The starting design is a 119-residue nanobody (VHH) with no reliably predicted way of sitting on its target, the membrane-bound lysozyme inhibitor of C-type lysozyme from Yersinia enterocolitica serotype O:8 / biotype 1B. All the structures and outcomes here are computed predictions, and none comes from an experiment.

Target sequence, possibly a single domain: CSLVQPKNETLHYQCGGTKLTVMQDNKQDKVSLVLDGKQLTLPQVRAASGAKYSDNHYTFWSKGNTAFVERDEKVIINDCRLLTTPNDSILQGEDR

Starting binder: EVQLVESGGGLVQPGGSLTLSCAASGFTLSASYRAWYRQAPGKKRELVAGIIGEHMIEYMDSVKGRFTISRDNAKNSVYLQMNSLRAEDTAVYYCAAESAGGDDGLAYWGQGTLVTVSS

Computed backbone of the complex, before any changes:
Amino acid sequence: CSLVQPKNETLHYQCGGTKLTVMQDNKQDKVSLVLDGKQLTLPQVRAASGAKYSDNHYTFWSKGNTAFVERDEKVIINDCRLLTTPNDSILQGEDR
Amino acid sequence: EVQLVESGGGLVQPGGSLTLSCAASGFTLSASYRAWYRQAPGKKRELVAGIIGEHMIEYMDSVKGRFTISRDNAKNSVYLQMNSLRAEDTAVYYCAAESAGGDDGLAYWGQGTLVTVSS
């Protein structure tokens, strides 16, 4: 059913002078992104605040429209702000 | 060894102000979630304010507009500016931290600093 499955919601962030694209899989509670030439898939883990996705190496941590990325407990991408595009709703106006 | 040390607690009149500080030692928690919790006698510990990274801030409703959390990465410290204090703000205040890579929530806690608001 189309109402259940936006399988890959693509989120675009501006992080200072860098752009970050995050593919969010809300059904499986994972995010995917490309860092260091490598595609990463990070499962959601427990967090006291916000949404935290981490493997043993990388962490993507978001709250509202902001986010950052750490590698080995060092921030490597900071001050990310979600870019709002007007066309995300025009792709799926109705289900018939 | 990782330690969080609170300071700045004390006795203050209603309407007064205090600044709490939390210094971390043993390693840098630059990207972690830092938070202030408080616990009054006979009550559960509750979140007062938190900061994720540099700019992602939250407050409990009853302190919003009166308290301000901030951090100073050069000193590996977080602060809680408490203004317009009320009797119900009386509690032991704890700072807490969560490292970004962990799956264990708030793993680090200080010993607490007592804030008493009394006329």

Numbering runs sequentially along each chain, with no antibody scheme. Mutations are always in the binder, and each step builds on the best design so far.

The first step changes aspartate 103 to tryptophan in CDR3, where the aspartate has no dependable contacts to report. If I had to sum up the prediction in a word, it'd be worse. Trading a charge for a large aromatic ring still leaves the binder without a settled position, so contacts can't explain the drop.

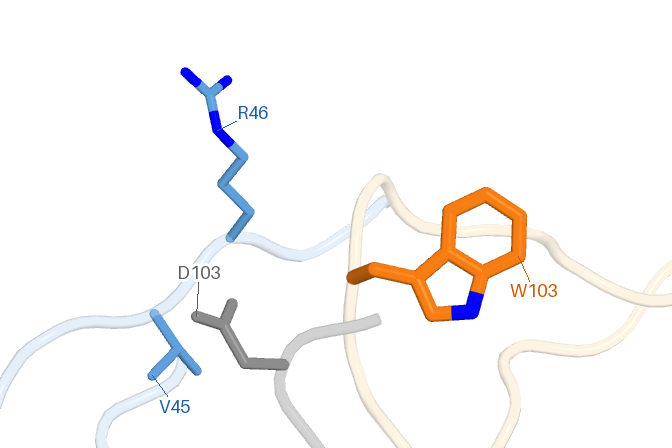
Aspartate 103 to tryptophan with target Val45 and Arg46, showing the old side chain in gray, the new one in orange and target residues in blue. The close-ups each come from a single predicted structure, whose polar contacts are dashed; the text counts only contacts that most of the models share.

Again from the start, alanine 31 goes to histidine in CDR1 and glutamate 98 to leucine in CDR3, neither having an assignable partner. In this binder, the pair reduces predicted binding. The placement stays uncertain, and I can't blame either mutation individually.

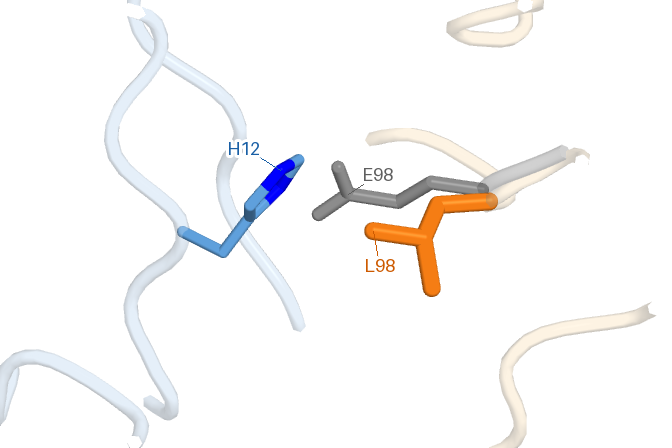
Glutamate 98 to leucine with target His12, the old binder overlaid on the new pose.

Next come isoleucine 52 to leucine in CDR2, plus glycine 101 to arginine and aspartate 104 to glycine in CDR3, all without established contacts. Per the calculation, the trio appears to boost binding, and it becomes the best design so far.

There is now a credible pose. Leu52 rests against target Trp61, Lys63 and Phe68, a strand surface whose rings and lysine methylenes suit a hydrophobic side chain. Arg101 forms a salt bridge with target Glu73, while Gly104 grazes target Arg46 and Lys52. Packing and charge pairing plausibly both help, though this step can't divide the credit.

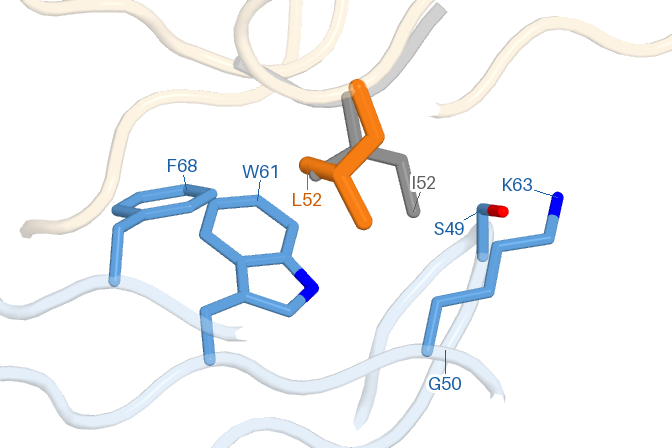
Isoleucine 52 to leucine with target Trp61, Lys63 and Phe68.

The next step changes arginine 101 to histidine, at that salt bridge to target Glu73. With this mutation, modelled binding comes out about equal to the best design so far, so arginine stays. His101 hydrogen bonds to Glu73 and also meets target Asn56 and Asp72, while binder Ser30 and Ser32 pick up target Glu70 and Trp61, respectively. These contacts may make up for the bridge.

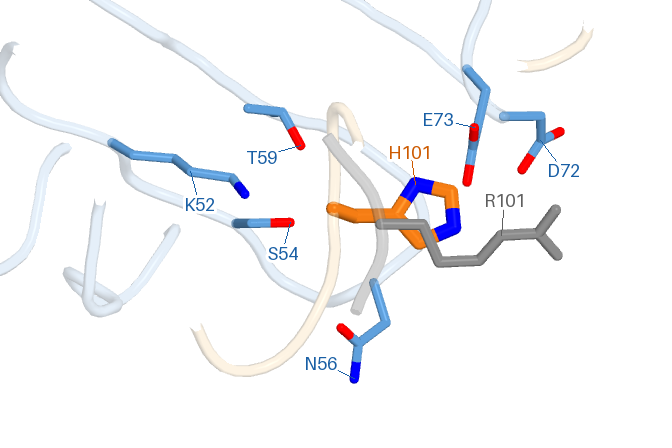
Arginine 101 to histidine with target Asn56, Asp72 and Glu73.

Now take leucine 52 to isoleucine and arginine 101 to glycine, replacing the residues on the target's aromatic patch and its Glu73. When these are introduced, predicted binding declines. The binder loses its defined placement, which suggests that Gly104, the only remaining difference from the start, isn't enough alone.

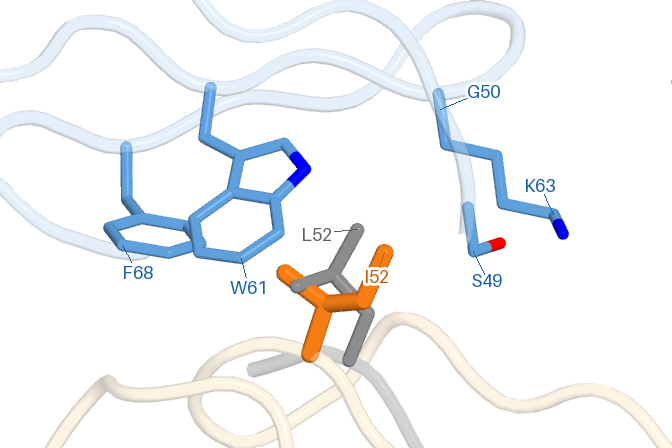
Leucine 52 to isoleucine with target Ser49, Trp61, Lys63 and Phe68.

In CDR1, serine 30 to arginine replaces a residue that only brushes target Val75. My short verdict on the prediction is slightly better, and Arg30 is carried forward. It lies more fully against Val75, probably using the hydrocarbon stretch of its long side chain, as no salt bridge appears.

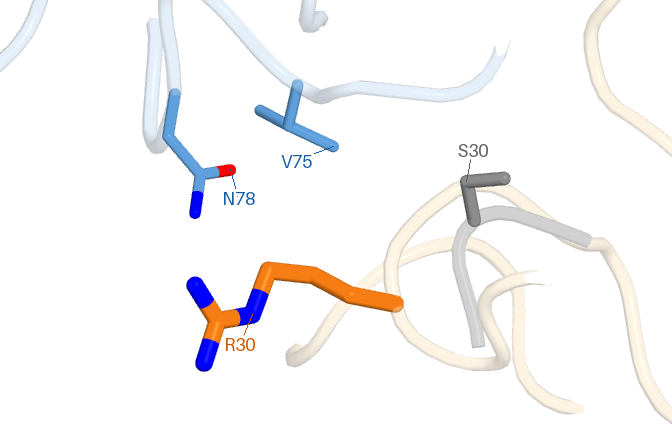
Serine 30 to arginine with target Val75 and Asn78, the old binder overlaid on the new pose.

Then comes glycine 104 to aspartate. In the current model, the glycine's backbone hydrogen bonds with target Arg46. In this binder, the mutation lowers computed binding. Asp104 holds no consistent contact, and binder Ala100 loses its backbone bond to target Lys52. An acid near an arginine sounds attractive, but glycine may permit a loop shape that aspartate disfavors.

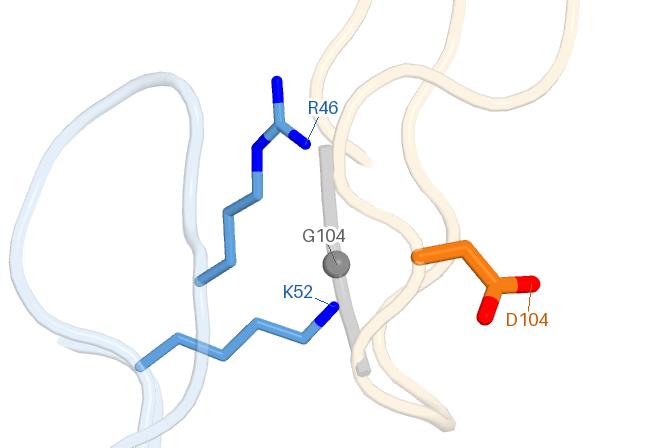
Glycine 104 to aspartate with target Arg46 and Lys52.

The following step pairs glutamate 98 to methionine with glycine 104 to tryptophan. Glu98 lies against target Ala47 and Trp61, hydrogen bonds to the Ala48 backbone and forms a salt bridge with Lys52, while Gly104 holds target Arg46. Going by the model, the pair appears to compromise binding severely. No trustworthy pose remains. Removing a well-paired charge and crowding the loop could each contribute.

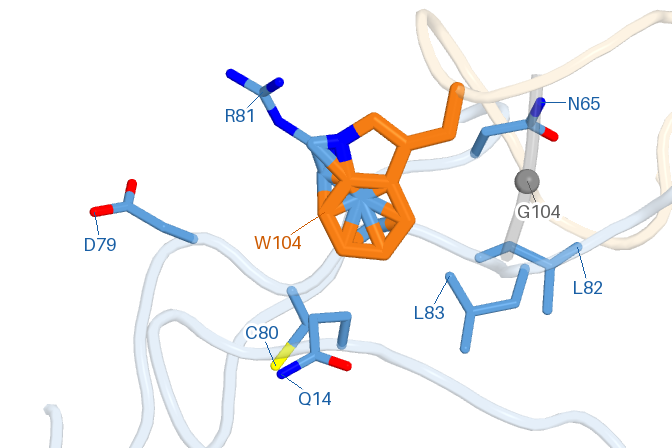
Glycine 104 to tryptophan with target Gln14, Asn65 and Asp79 through Leu83, the old binder overlaid on the new pose.

Over in CDR2, glycine 53 to leucine adds a side chain where the binder just skims target Phe68. With it, predicted binding comes out level with the best design so far, and it isn't adopted here. Leu53 does settle against Phe68, but that extra contact brings no evident benefit.

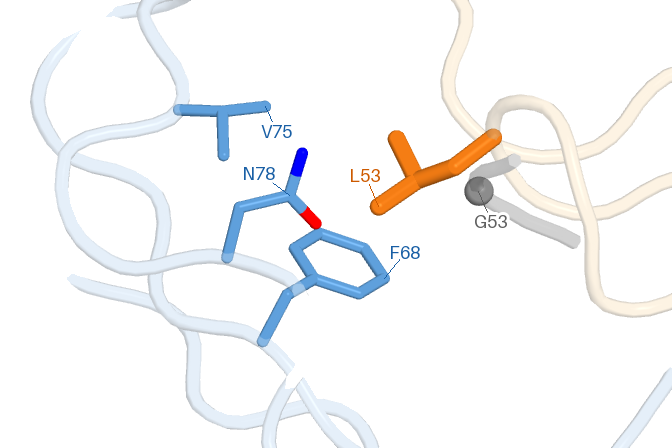
Glycine 53 to leucine with target Phe68, Val75 and Asn78.

Next are alanine 31 to leucine and serine 99 to threonine. Ala31 lightly contacts target Trp61, Phe68, Glu70 and Val75, and Ser99 bonds through its backbone to target Lys52. When both go in, computed binding holds steady, so neither is kept. Thr99 preserves the bond, while Leu31 finds no lasting partner. Binder Ser32 gains the target's aromatics, but binder Glu58 lets go of target Ser49 and Lys63, so gains and losses may cancel.

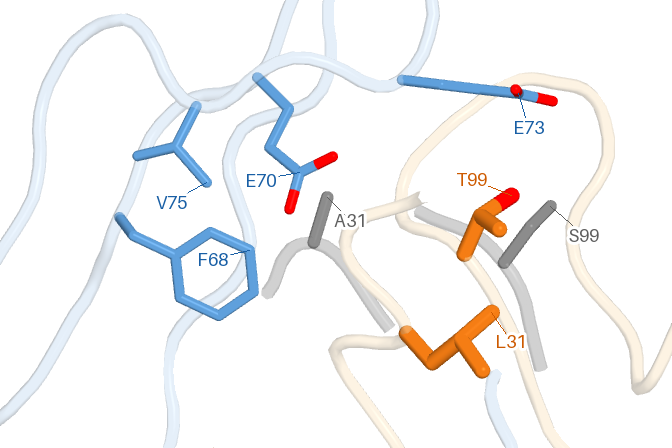
Serine 99 to threonine and alanine 31 to leucine with target Phe68, Glu70, Glu73 and Val75.

Leucine 52 to tyrosine comes with glycine 105 to aspartate. The leucine sits on target Trp61, Lys63 and Phe68, and the glycine grazes target Arg46 and Ala47. In a word, the predicted result is worse. The binder can no longer be placed reliably. Tyrosine may be too bulky, or aspartate may disturb CDR3.

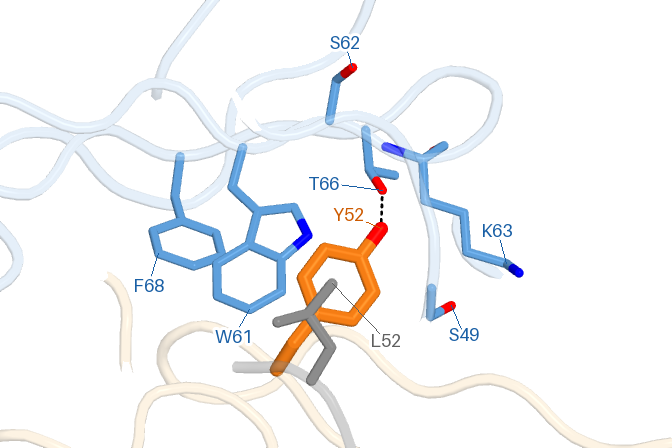
Leucine 52 to tyrosine with target Trp61, Lys63, Thr66 and Phe68.

Now alanine 31 goes to serine and leucine 52 to isoleucine, at the fringe and the middle of the target's Trp61 and Phe68 patch. In this binder, the combination weakens modelled binding. Ser31 has no persistent contact, Ile52 keeps the patch and adds target Ser49, and binder Ala100 loses its packing against target Thr59, Trp61 and Glu70. I suspect these conservative changes shift how CDR3 sits.

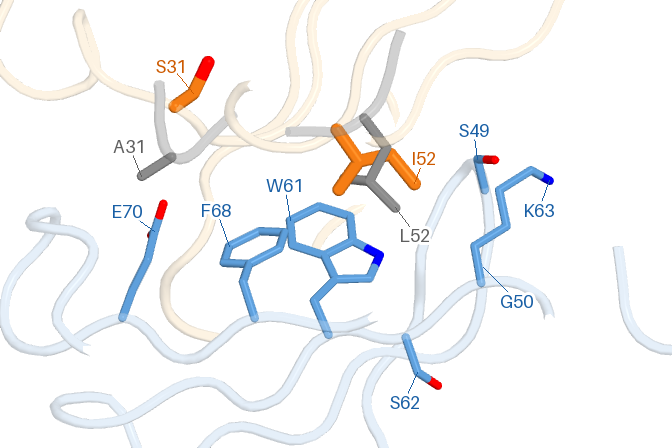
Leucine 52 to isoleucine and alanine 31 to serine with target Trp61, Lys63, Phe68 and Glu70.

Tyrosine 33 to phenylalanine removes the hydroxyl from a CDR1 ring lying against target Ala48, Ser49 and Trp61. Per the prediction, this appears to compromise binding. Phe33 keeps the same neighbors, yet binder Ala100 and Gly102 lose backbone bonds to target Lys52, and binder Leu52 comes off target Lys63. The hydroxyl seems to matter indirectly, perhaps by positioning the loops.

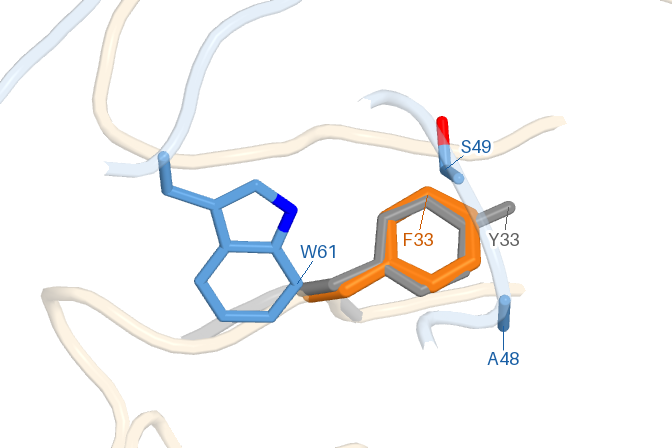
Tyrosine 33 to phenylalanine with target Ala48, Ser49 and Trp61.

Three CDR2 mutations follow: leucine 52 to isoleucine, glycine 53 to leucine and glutamate 54 to threonine. Leu52 covers the aromatic patch, Gly53 skims it, and Glu54 sits near the like-charged target Asp79. With these, expected binding roughly matches the best design so far, which stays. Ile52 and Leu53 both meet target Phe68, Thr54 removes the charge conflict, and binder Arg30 pairs with target Glu73. Binder Ala100 loses hold of target Thr59 and Trp61, possibly offsetting all that.

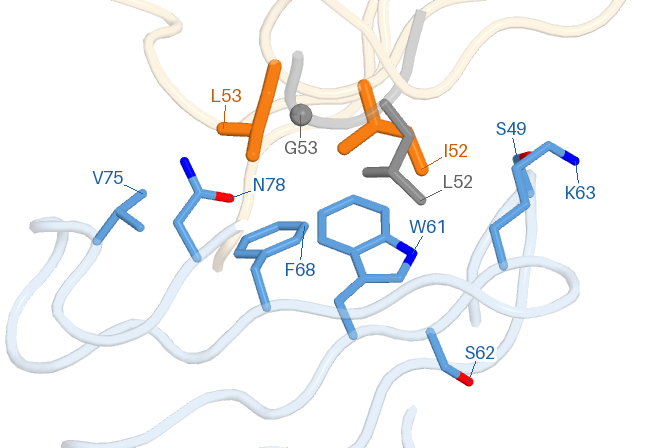
Leucine 52 to isoleucine and glycine 53 to leucine with target Trp61, Lys63, Phe68 and Val75.

Leucine 52 to isoleucine is then paired with serine 99 to arginine, changing residues that contact the target's aromatic patch and Lys52, respectively. When they are introduced, predicted binding is essentially unchanged, and neither is retained. Ile52 covers the patch, and Arg99 keeps the backbone bond while adding a salt bridge to target Glu73. Binder Ala100 loses packing against target Thr59. Isoleucine is apparently tolerable in some combinations.

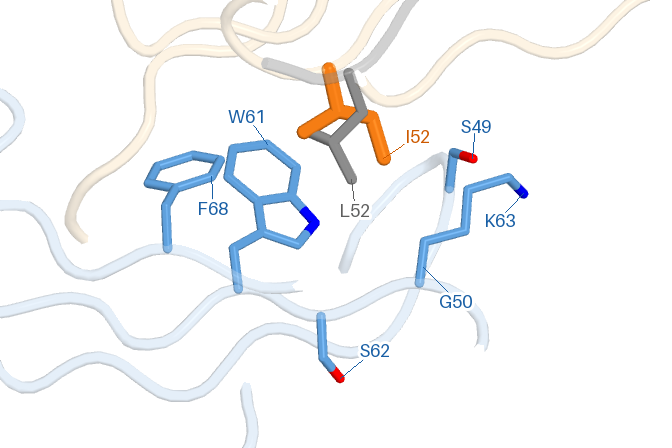
Leucine 52 to isoleucine with target Ser49, Trp61, Lys63 and Phe68.

Next, alanine 31 goes to asparagine at the edge of the aromatic patch, and glutamate 54 to arginine beside target Asp79. My one-word summary of the prediction would be worse. Asn31 meets target Phe68 and Val75 and bonds through its backbone to Glu70, while Arg54 merely brushes target Asn78. The cost may lie elsewhere, as binder Leu52, Glu58 and Ala100 give up contacts with target Lys63, Ser49 and Thr59, respectively.

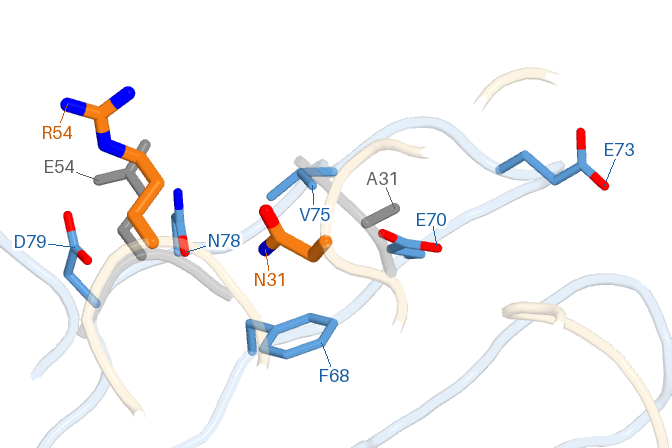
Alanine 31 to asparagine and glutamate 54 to arginine with target Phe68, Glu70, Val75, Asn78 and Asp79.

Another step takes leucine 29 to serine and serine 99 to threonine. Leu29, in CDR1, has no regular partner, and Ser99 has its backbone bond to target Lys52. In this binder, the pair boosts predicted binding, and both are carried forward.

Ser29 and Thr99 each hydrogen bond to target Glu73, and binder Ser32 gains target Trp61, Phe68 and Glu70. Binder Arg101 loses its bridge to Glu73, and Gly102 its bond to target Lys52. Small hydroxyl donors seem to suit this carboxylate. Thr99 brought no gain alongside Leu31, so the mutation accompanying it probably matters.

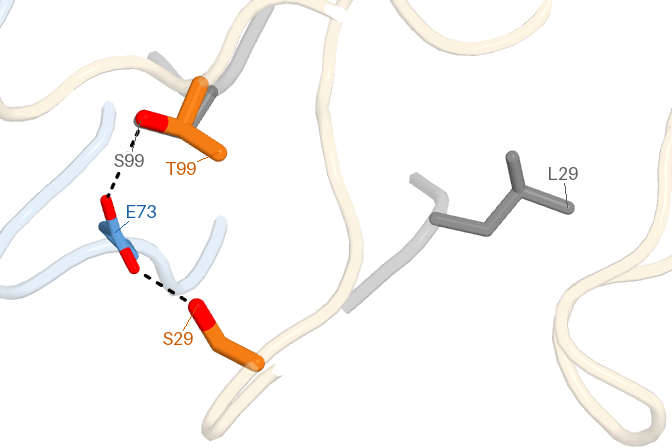
Serine 99 to threonine and leucine 29 to serine with target Glu73.

On that design, glycine 53 goes to leucine and aspartate 103 to threonine. The old residues make only glancing contact with target Phe68 and Arg46, respectively. Per the calculation, this appears to boost binding, and both are kept. Leu53 spans target Phe68 and Val75, Thr103 rests against target Val45, and binder Gly102 regains its bond to target Lys52, though binder Met56 leaves target Thr66 and Ala67. Added nonpolar contact is a plausible reason. Since Leu53 alone was neutral earlier, the gain may depend on Thr103 or the changed background.

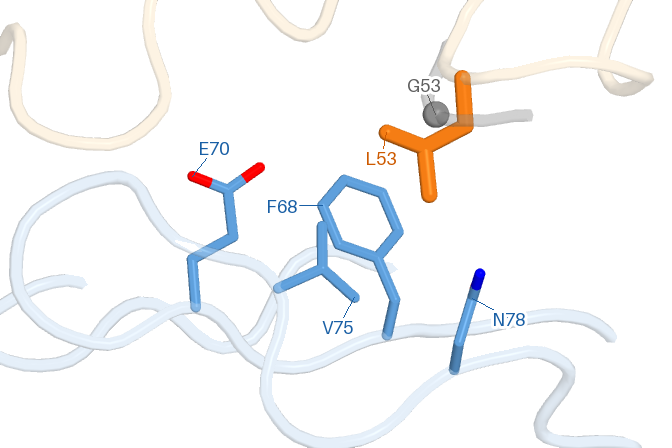
Glycine 53 to leucine with target Phe68, Glu70, Val75 and Asn78.

That is the best design overall, with a confidently modelled interface and predicted binding far better than the start: EVQLVESGGGLVQPGGSLTLSCAASGFTSRASYRAWYRQAPGKKRELVAGILLEHMIEYMDSVKGRFTISRDNAKNSVYLQMNSLRAEDTAVYYCAAETARGTGGLAYWGQGTLVTVSS

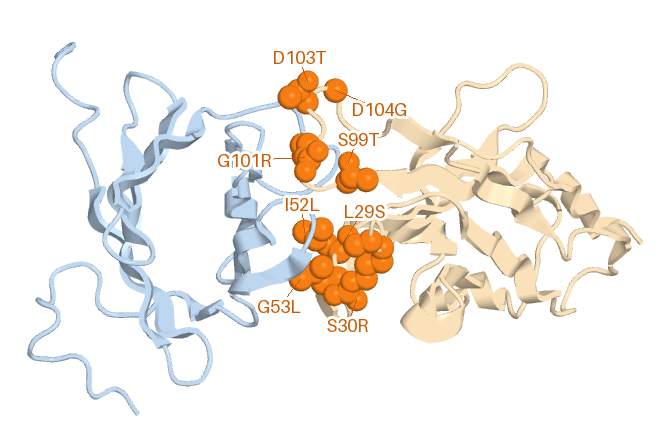
The whole final complex, with the target pale blue, the binder pale orange and side chains that differ from the start as orange spheres.

For this target, the predictions favor hydrophobic cover over its Trp61, Phe68 and Val75, supplied by binder Leu52, Leu53 and Met56, with Tyr33 bridging to target Ala48 and Ser49. Around that patch, they favor acids at binder positions 58 and 98 to pair with target Lys63 and Lys52, and small hydroxyl side chains at 29, 32 and 99 for target Glu70 and Glu73. In CDR3, the preferred arrangement has Ala100 seated on target Thr59 and Trp61, Thr103 against target Val45, glycine at 104, and a polar donor at 101, where arginine ends up paired with target Asp72.

The predictions argue against removing the Tyr33 hydroxyl or putting aspartate at binder position 104. Tryptophan at 103 fares poorly in the starting design. Hydrophobic replacements at 98, tyrosine at 52 and polar residues at 31 also look unfavorable, though each is seen only in combination. Above all, check what a new contact costs elsewhere, because several neutral or losing steps gain locally while loosening binder Ala100.